# Substitutions in an antibody Fv against an archaeal DUF1805 protein

The target was a DUF1805 domain-containing protein from Archaea: MLIEQIPLENGCALCLRFEMQKYPLLVIRAEKGFLMCGYLNVSAAETLGDTAAKVKGVQSFEDMLKAPVVEVTKFAEELGIEVGITGREALEKMF

The starting Fv, numbered sequentially along each chain, was: VH: EVQLVQSGAEVKKPGASVKVSCKASGYTYRGFLMHWVRQAPGQGLEWIGYIIYLSGAATYRRKFQGRVTMTADTSTSTVYMELSSLRSEDTAVYYCARTPLKDEILPIDYWGQGTLVTVSS VL: DVQVTQSPSSLSASVGDRVTITCRSSQSLLDSEGINELSWYLHKPGKAPQLLIYEASTRASGVPDRFSGSGSGTDFTLTISSLQPEDFATYYCQQSFFLTWTFGQGTKVEIK

All structures and outcomes described here are computed predictions rather than experimental measurements.

1. The substitution light L30I replaced a leucine whose backbone hydrogen-bonded to target Tyr23. Binding was predicted to be essentially unchanged, and the starting design remained the template, the best design so far. Isoleucine kept the bond, plausibly because it involved only the residue's main chain.

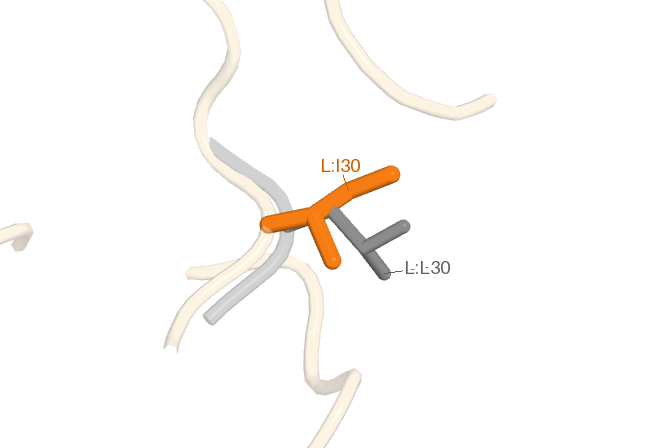
Light L30I, with the old side chain gray and the new one orange; target residues, blue in close-ups, are too distant to appear here. Only one of the repeated predictions is pictured each time, with dashes for its possible hydrogen bonds; the text follows the consensus of the predictions, so the two can differ.

2. Heavy Y50R was paired with light S32V. The tyrosine had grazed target Pro68, and the serine had rested against target Tyr23, Gly38 and Tyr39. This variant roughly matched the template in predicted binding. Arginine only brushed target Lys66 and Pro68, and valine lost Tyr23. Gains and losses elsewhere in the interface may have balanced out.

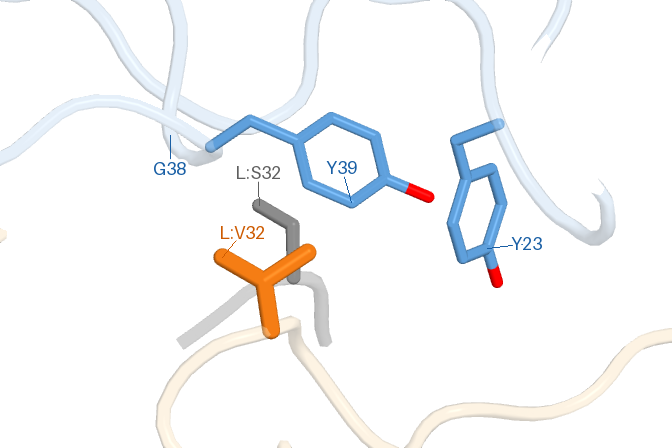
Light S32V with target Tyr23, Gly38 and Tyr39.

3. Heavy Y50L changed the same tyrosine, while light E33A removed a glutamate that lay against target Gly38 and formed a salt bridge with target Lys54. Carrying both, the binder was predicted to bind worse than the template. Leucine made no stable contact, and alanine scarcely reached Gly38. The lost charge pair was a likely cause, although neither substitution was tested alone.

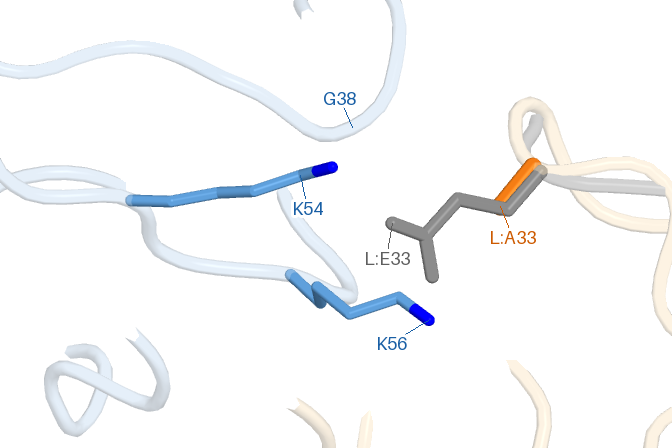
Light E33A with target Gly38, Lys54 and Lys56.

4. Light S32G removed the side chain beside target Tyr23, Gly38 and Tyr39, and light F98Y added a hydroxyl to a ring contacting target Gly57 and Gln59. Modelled binding was weaker than the template's. Glycine only skimmed Gly38, tyrosine packed against Gln59 alone, and light Leu30 lost its bond to Tyr23. Looser packing at either site could have been responsible.

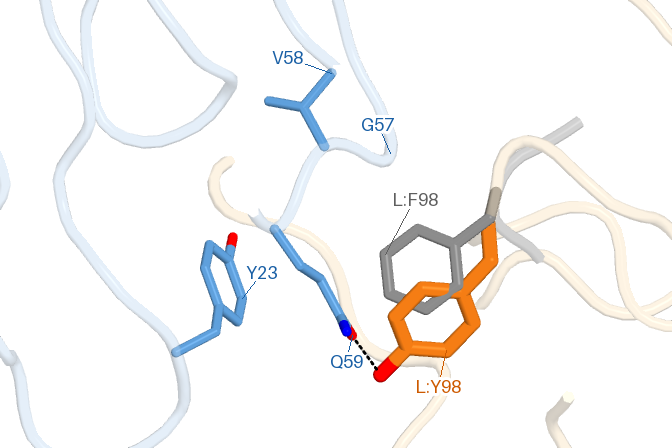
Light F98Y with target Tyr23, Gly57, Val58 and Gln59.

5. Heavy L33V shortened a leucine that packed against target Pro68. The prediction was that binding would be severely compromised. Valine barely reached the proline, suggesting that this position needed a nonpolar side chain long enough to cover the ring.

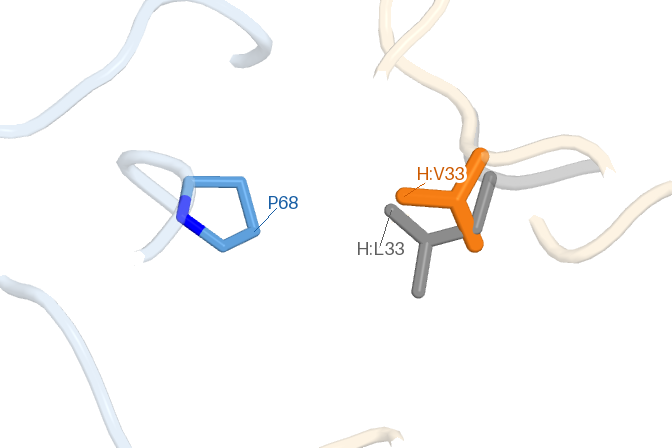
Heavy L33V with target Pro68.

6. Light S32Q lengthened the serine lying against target Tyr23, Gly38 and Tyr39. This variant outperformed the template in predicted binding and replaced it. Glutamine retained the packing and hydrogen-bonded to the backbone of target Pro24 and Gly38. Its amide probably suited a site combining aromatic surfaces with exposed main-chain groups.

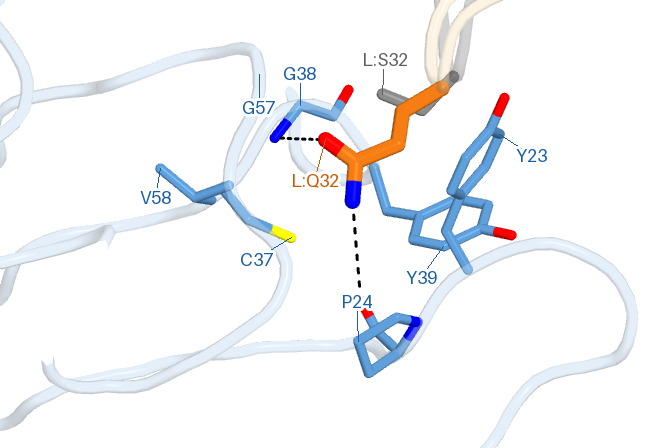
Light S32Q with target residues including Tyr23, Pro24, Gly38 and Tyr39.

7. Heavy S55Y enlarged a serine at the fringe of target Gly84, Thr86 and Glu89, while light F98V removed a ring contacting target Tyr23, Gly57 and Gln59. With both, the binder was expected to bind far worse than the template. No reliable pose emerged, so crowding by tyrosine and loss of aromatic packing remained conjectures.

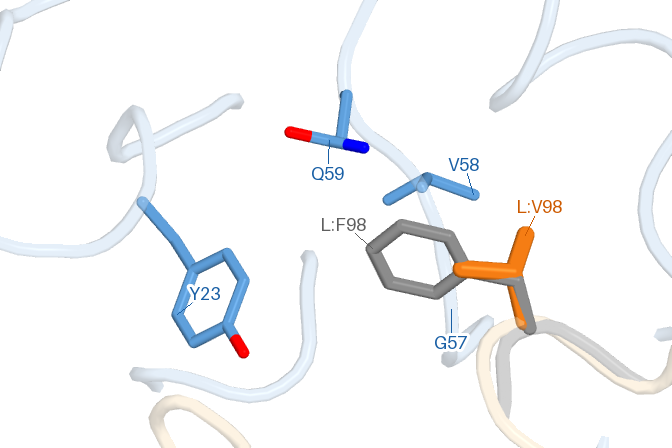
Light F98V laid onto the earlier design's pose, with target Tyr23, Gly57, Val58 and Gln59.

8. Heavy R30E reversed the charge of an arginine salt-bridged to target Glu82. Computed binding was on par with the template's. Glutamate found no stable partner, and light Gln32 lost its bond to target Pro24. The bridge apparently contributed little, as is common for charge pairs exposed to water.

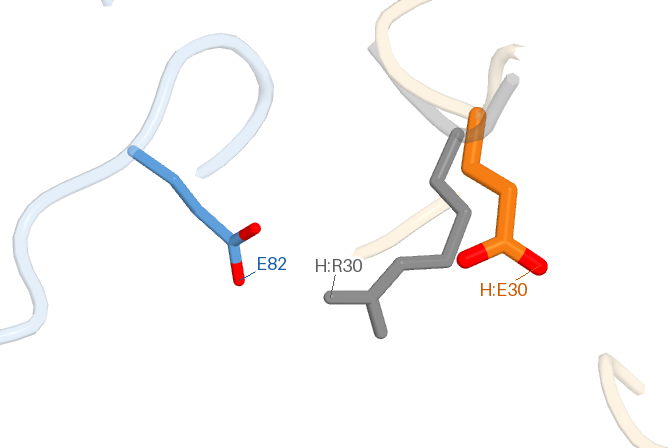
Heavy R30E with target Glu82.

9. Heavy L33W replaced the leucine on target Pro68, and light F98T replaced the ring against target Tyr23, Gly57 and Gln59. Binding was predicted to be greatly impaired. Tryptophan still covered Pro68, but threonine merely grazed Gly57, and light Leu99 shifted from Pro68 to target Ala67. The missing phenyl ring, the bulk of tryptophan, or both may have been responsible.

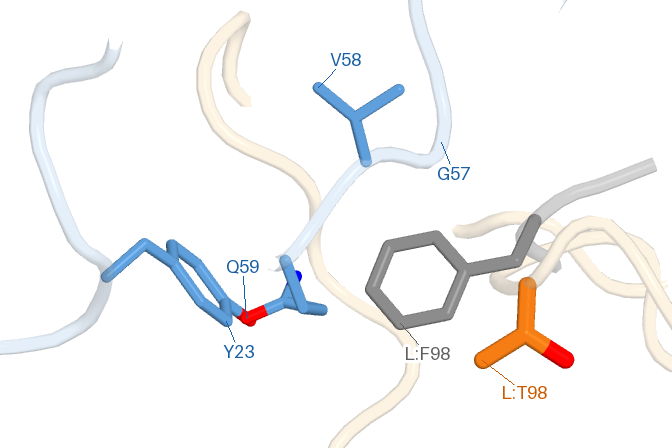
Light F98T with target Tyr23, Gly57, Val58 and Gln59.

10. Light L99T put a small polar residue in place of a leucine on target Pro68. The variant about equalled the template in modelled binding. Threonine lightly touched target Gly57 and Asp63, and light Gln32 lost its bonds to the target backbone. Compensation may have come from light Asp31 and Glu37 pairing with target Lys56, and from a main-chain bond between heavy Asp103 and target Val70.

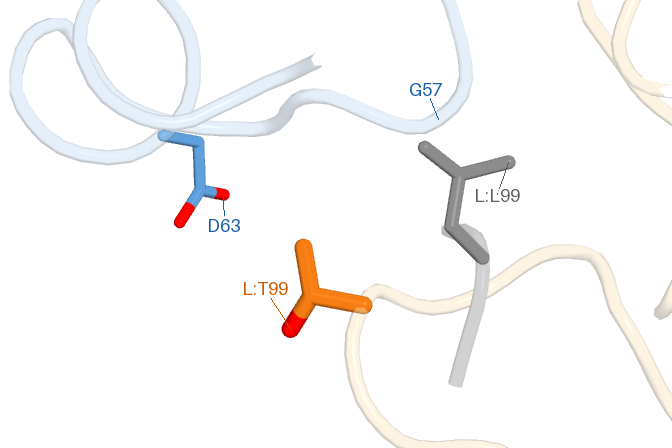
Light L99T with target Gly57 and Asp63, the old binder laid onto the new pose.

11. Light Q32V replaced the glutamine that packed against target Tyr23, Gly38 and Tyr39 and bonded to the backbone of Pro24 and Gly38. Carrying valine, the binder was predicted to bind worse than the template. Only the packing on Gly38 and Tyr39 survived, and light Leu30 lost its bond to Tyr23. A short, branched, nonpolar residue seemed to fit less well than the amide.

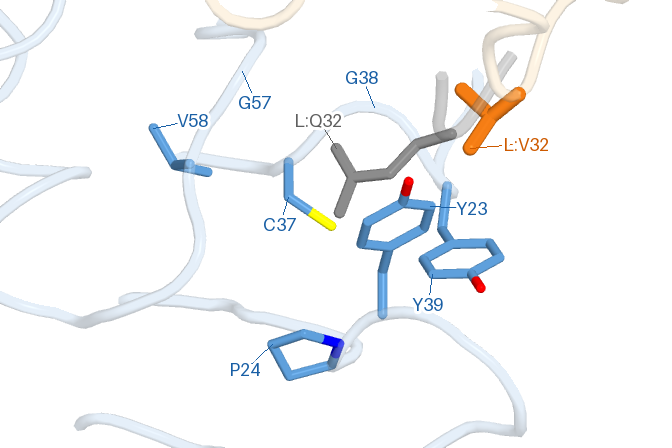
Light Q32V with target residues including Tyr23, Pro24, Gly38 and Tyr39.

12. Heavy E104G removed a CDR-H3 glutamate that had no persistent target contact. Predicted binding was stronger, and the variant became the template. Glycine lightly touched target Lys56 and Val70, light Asp31 and Glu37 formed salt bridges with Lys56, and light Phe97 reached target Gly57, although light Gln32 lost its bonds to the target backbone. Less bulk or greater loop freedom may have let the binder settle around the lysine.

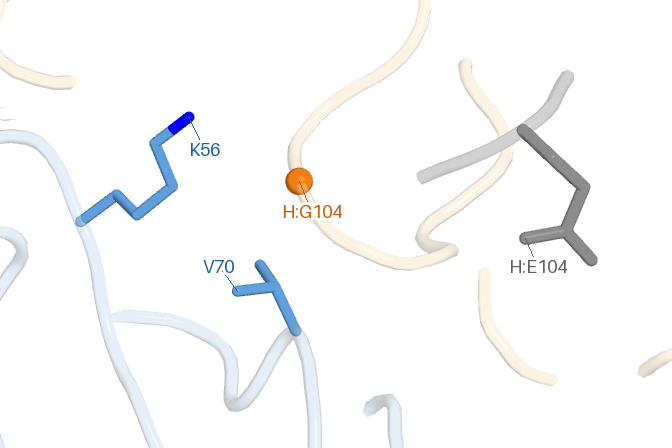
Heavy E104G with target Lys56 and Val70, the old binder laid onto the new pose.

13. Light S28M replaced a serine grazing target Tyr23, and light E33Q neutralized the glutamate now bridging target Lys54 and Lys56. Binding was expected to be little affected. Methionine packed against target Lys22 and Tyr23 and made a backbone hydrogen bond to the latter, while glutamine hydrogen-bonded to Lys56 and the backbone of target Gly38. These contacts may have offset the lost salt bridges.

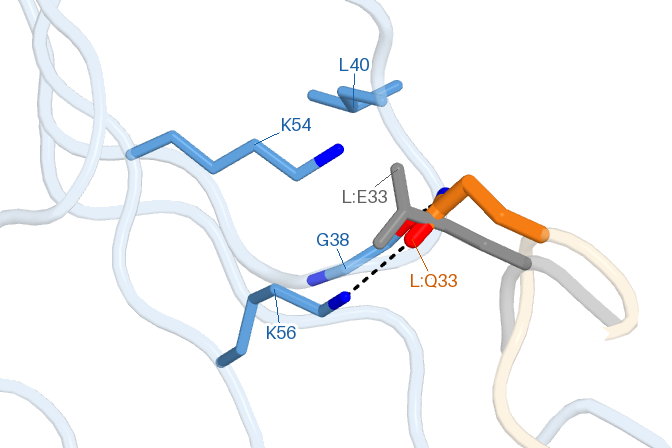
Light E33Q with target Gly38, Leu40, Lys54 and Lys56.

14. Heavy P100L changed a CDR-H3 proline without stable target contacts, and light F97I changed a ring lying on target Tyr23 and Gly57. The pair surpassed the template in predicted binding and was carried forward. Leucine gained no lasting contact and isoleucine only brushed the ring's former partners, so their own contacts did not explain the result. The effect may have been indirect, since light Gln32 regained its bonds to target Pro24 and Gly38, and light Glu33 packed against Gly38 again.

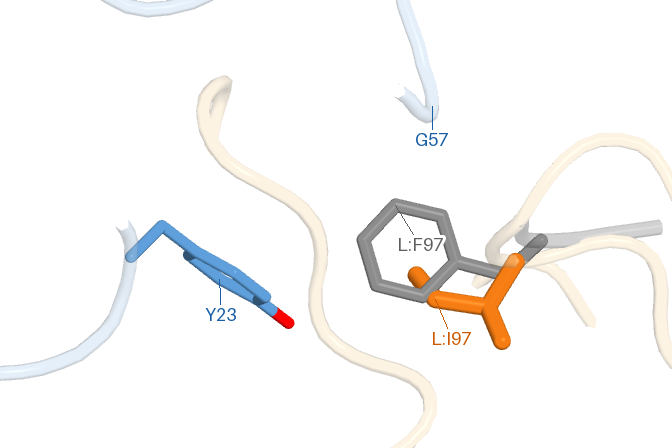
Light F97I with target Tyr23 and Gly57.

15. Light E33D shortened the acid that touched target Gly38 and paired with target Lys54 and Lys56. With aspartate, the binder was modelled to bind much like the template. All these contacts persisted, suggesting that the flexible lysines could accommodate either length of acid.

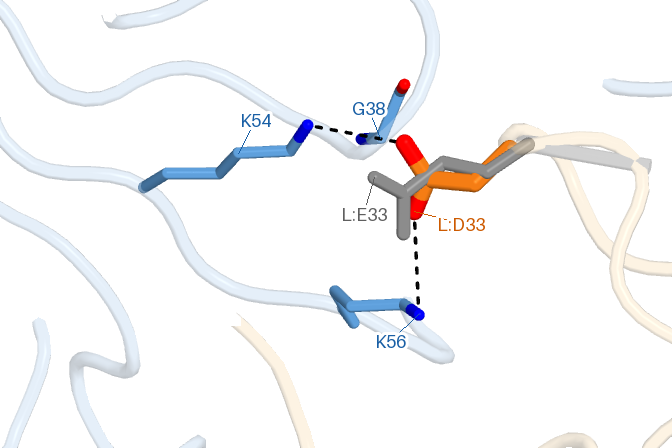
Light E33D with target Gly38, Lys54 and Lys56.

16. Heavy L33I altered the leucine on target Pro68, and heavy L54Q the leucine against target Glu82 and Gly84. Computed binding was comparable to the template's. Isoleucine, unlike valine in round 5, appeared large enough to maintain the proline contact. Glutamine exchanged packing for a hydrogen bond to Glu82, perhaps an even trade.

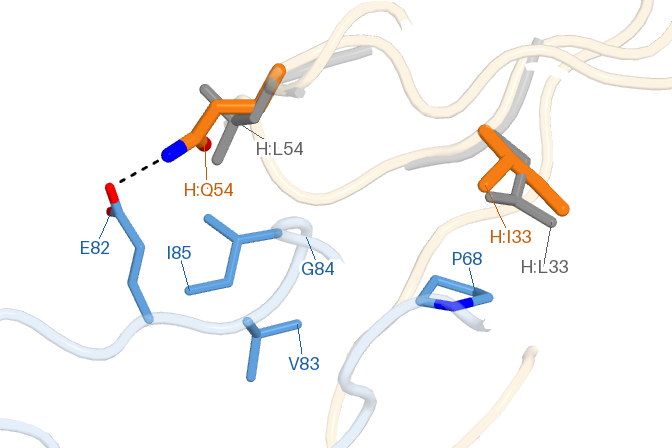
Heavy L54Q and L33I with target Pro68, Glu82, Val83, Gly84 and Ile85.

17. Light Q32N shortened the glutamine that contacted target Tyr23, Cys37, Gly38 and Tyr39 and bonded to the backbone of Pro24 and Gly38. The variant roughly matched the template in predicted binding. Asparagine lost those bonds and Cys37 but kept the other packing. A polar side chain fitting against Tyr23 therefore seemed more important than the particular bonds.

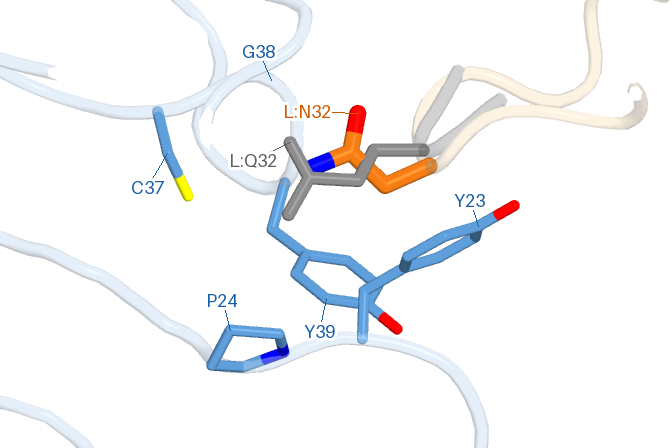
Light Q32N with target Tyr23, Pro24, Cys37, Gly38 and Tyr39.

The best design overall came from round 14 and was predicted to bind far better than the start. It carried heavy P100L and E104G with light S32Q and F97I: VH: EVQLVQSGAEVKKPGASVKVSCKASGYTYRGFLMHWVRQAPGQGLEWIGYIIYLSGAATYRRKFQGRVTMTADTSTSTVYMELSSLRSEDTAVYYCARTLLKDGILPIDYWGQGTLVTVSS VL: DVQVTQSPSSLSASVGDRVTITCRSSQSLLDQEGINELSWYLHKPGKAPQLLIYEASTRASGVPDRFSGSGSGTDFTLTISSLQPEDFATYYCQQSIFLTWTFGQGTKVEIK

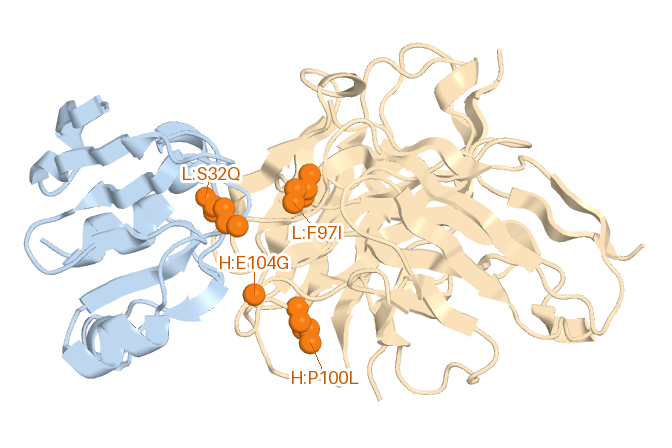
The final complex, with the target pale blue, the binder pale orange and the side chains differing from the start as orange spheres.

In the confidently modelled final interface, heavy Leu33, Ile52 and Leu101 and light Leu99 surrounded target Pro68, while heavy Asp103 and Ile105 held target Val70 by a main-chain bond and packing, respectively. The predictions favored a sufficiently large aliphatic residue at heavy 33, namely leucine or, in one paired test, isoleucine. Against target Tyr23, Gly38 and Tyr39, they favored an amide at light 32. They also supported keeping phenylalanine at light 98, beside target Tyr23 and Gln59, although every replacement there came with a second substitution.

Target Lys54 and Lys56 were met by acids at light 31, 33 and 37. Either acid served at light 33, as did glutamine alongside light S28M. The predictions also favored glycine at heavy 104 and the combination of heavy Leu100 with light Ile97, probably for their effects on other contacts. Heavy 30 and light 99 each tolerated the substitution tried. The clearest choices to avoid were valine at heavy 33 and valine in place of the amide at light 32. Paired substitutions argued, less directly, against glycine at light 32, alanine at light 33 and small residues at light 98.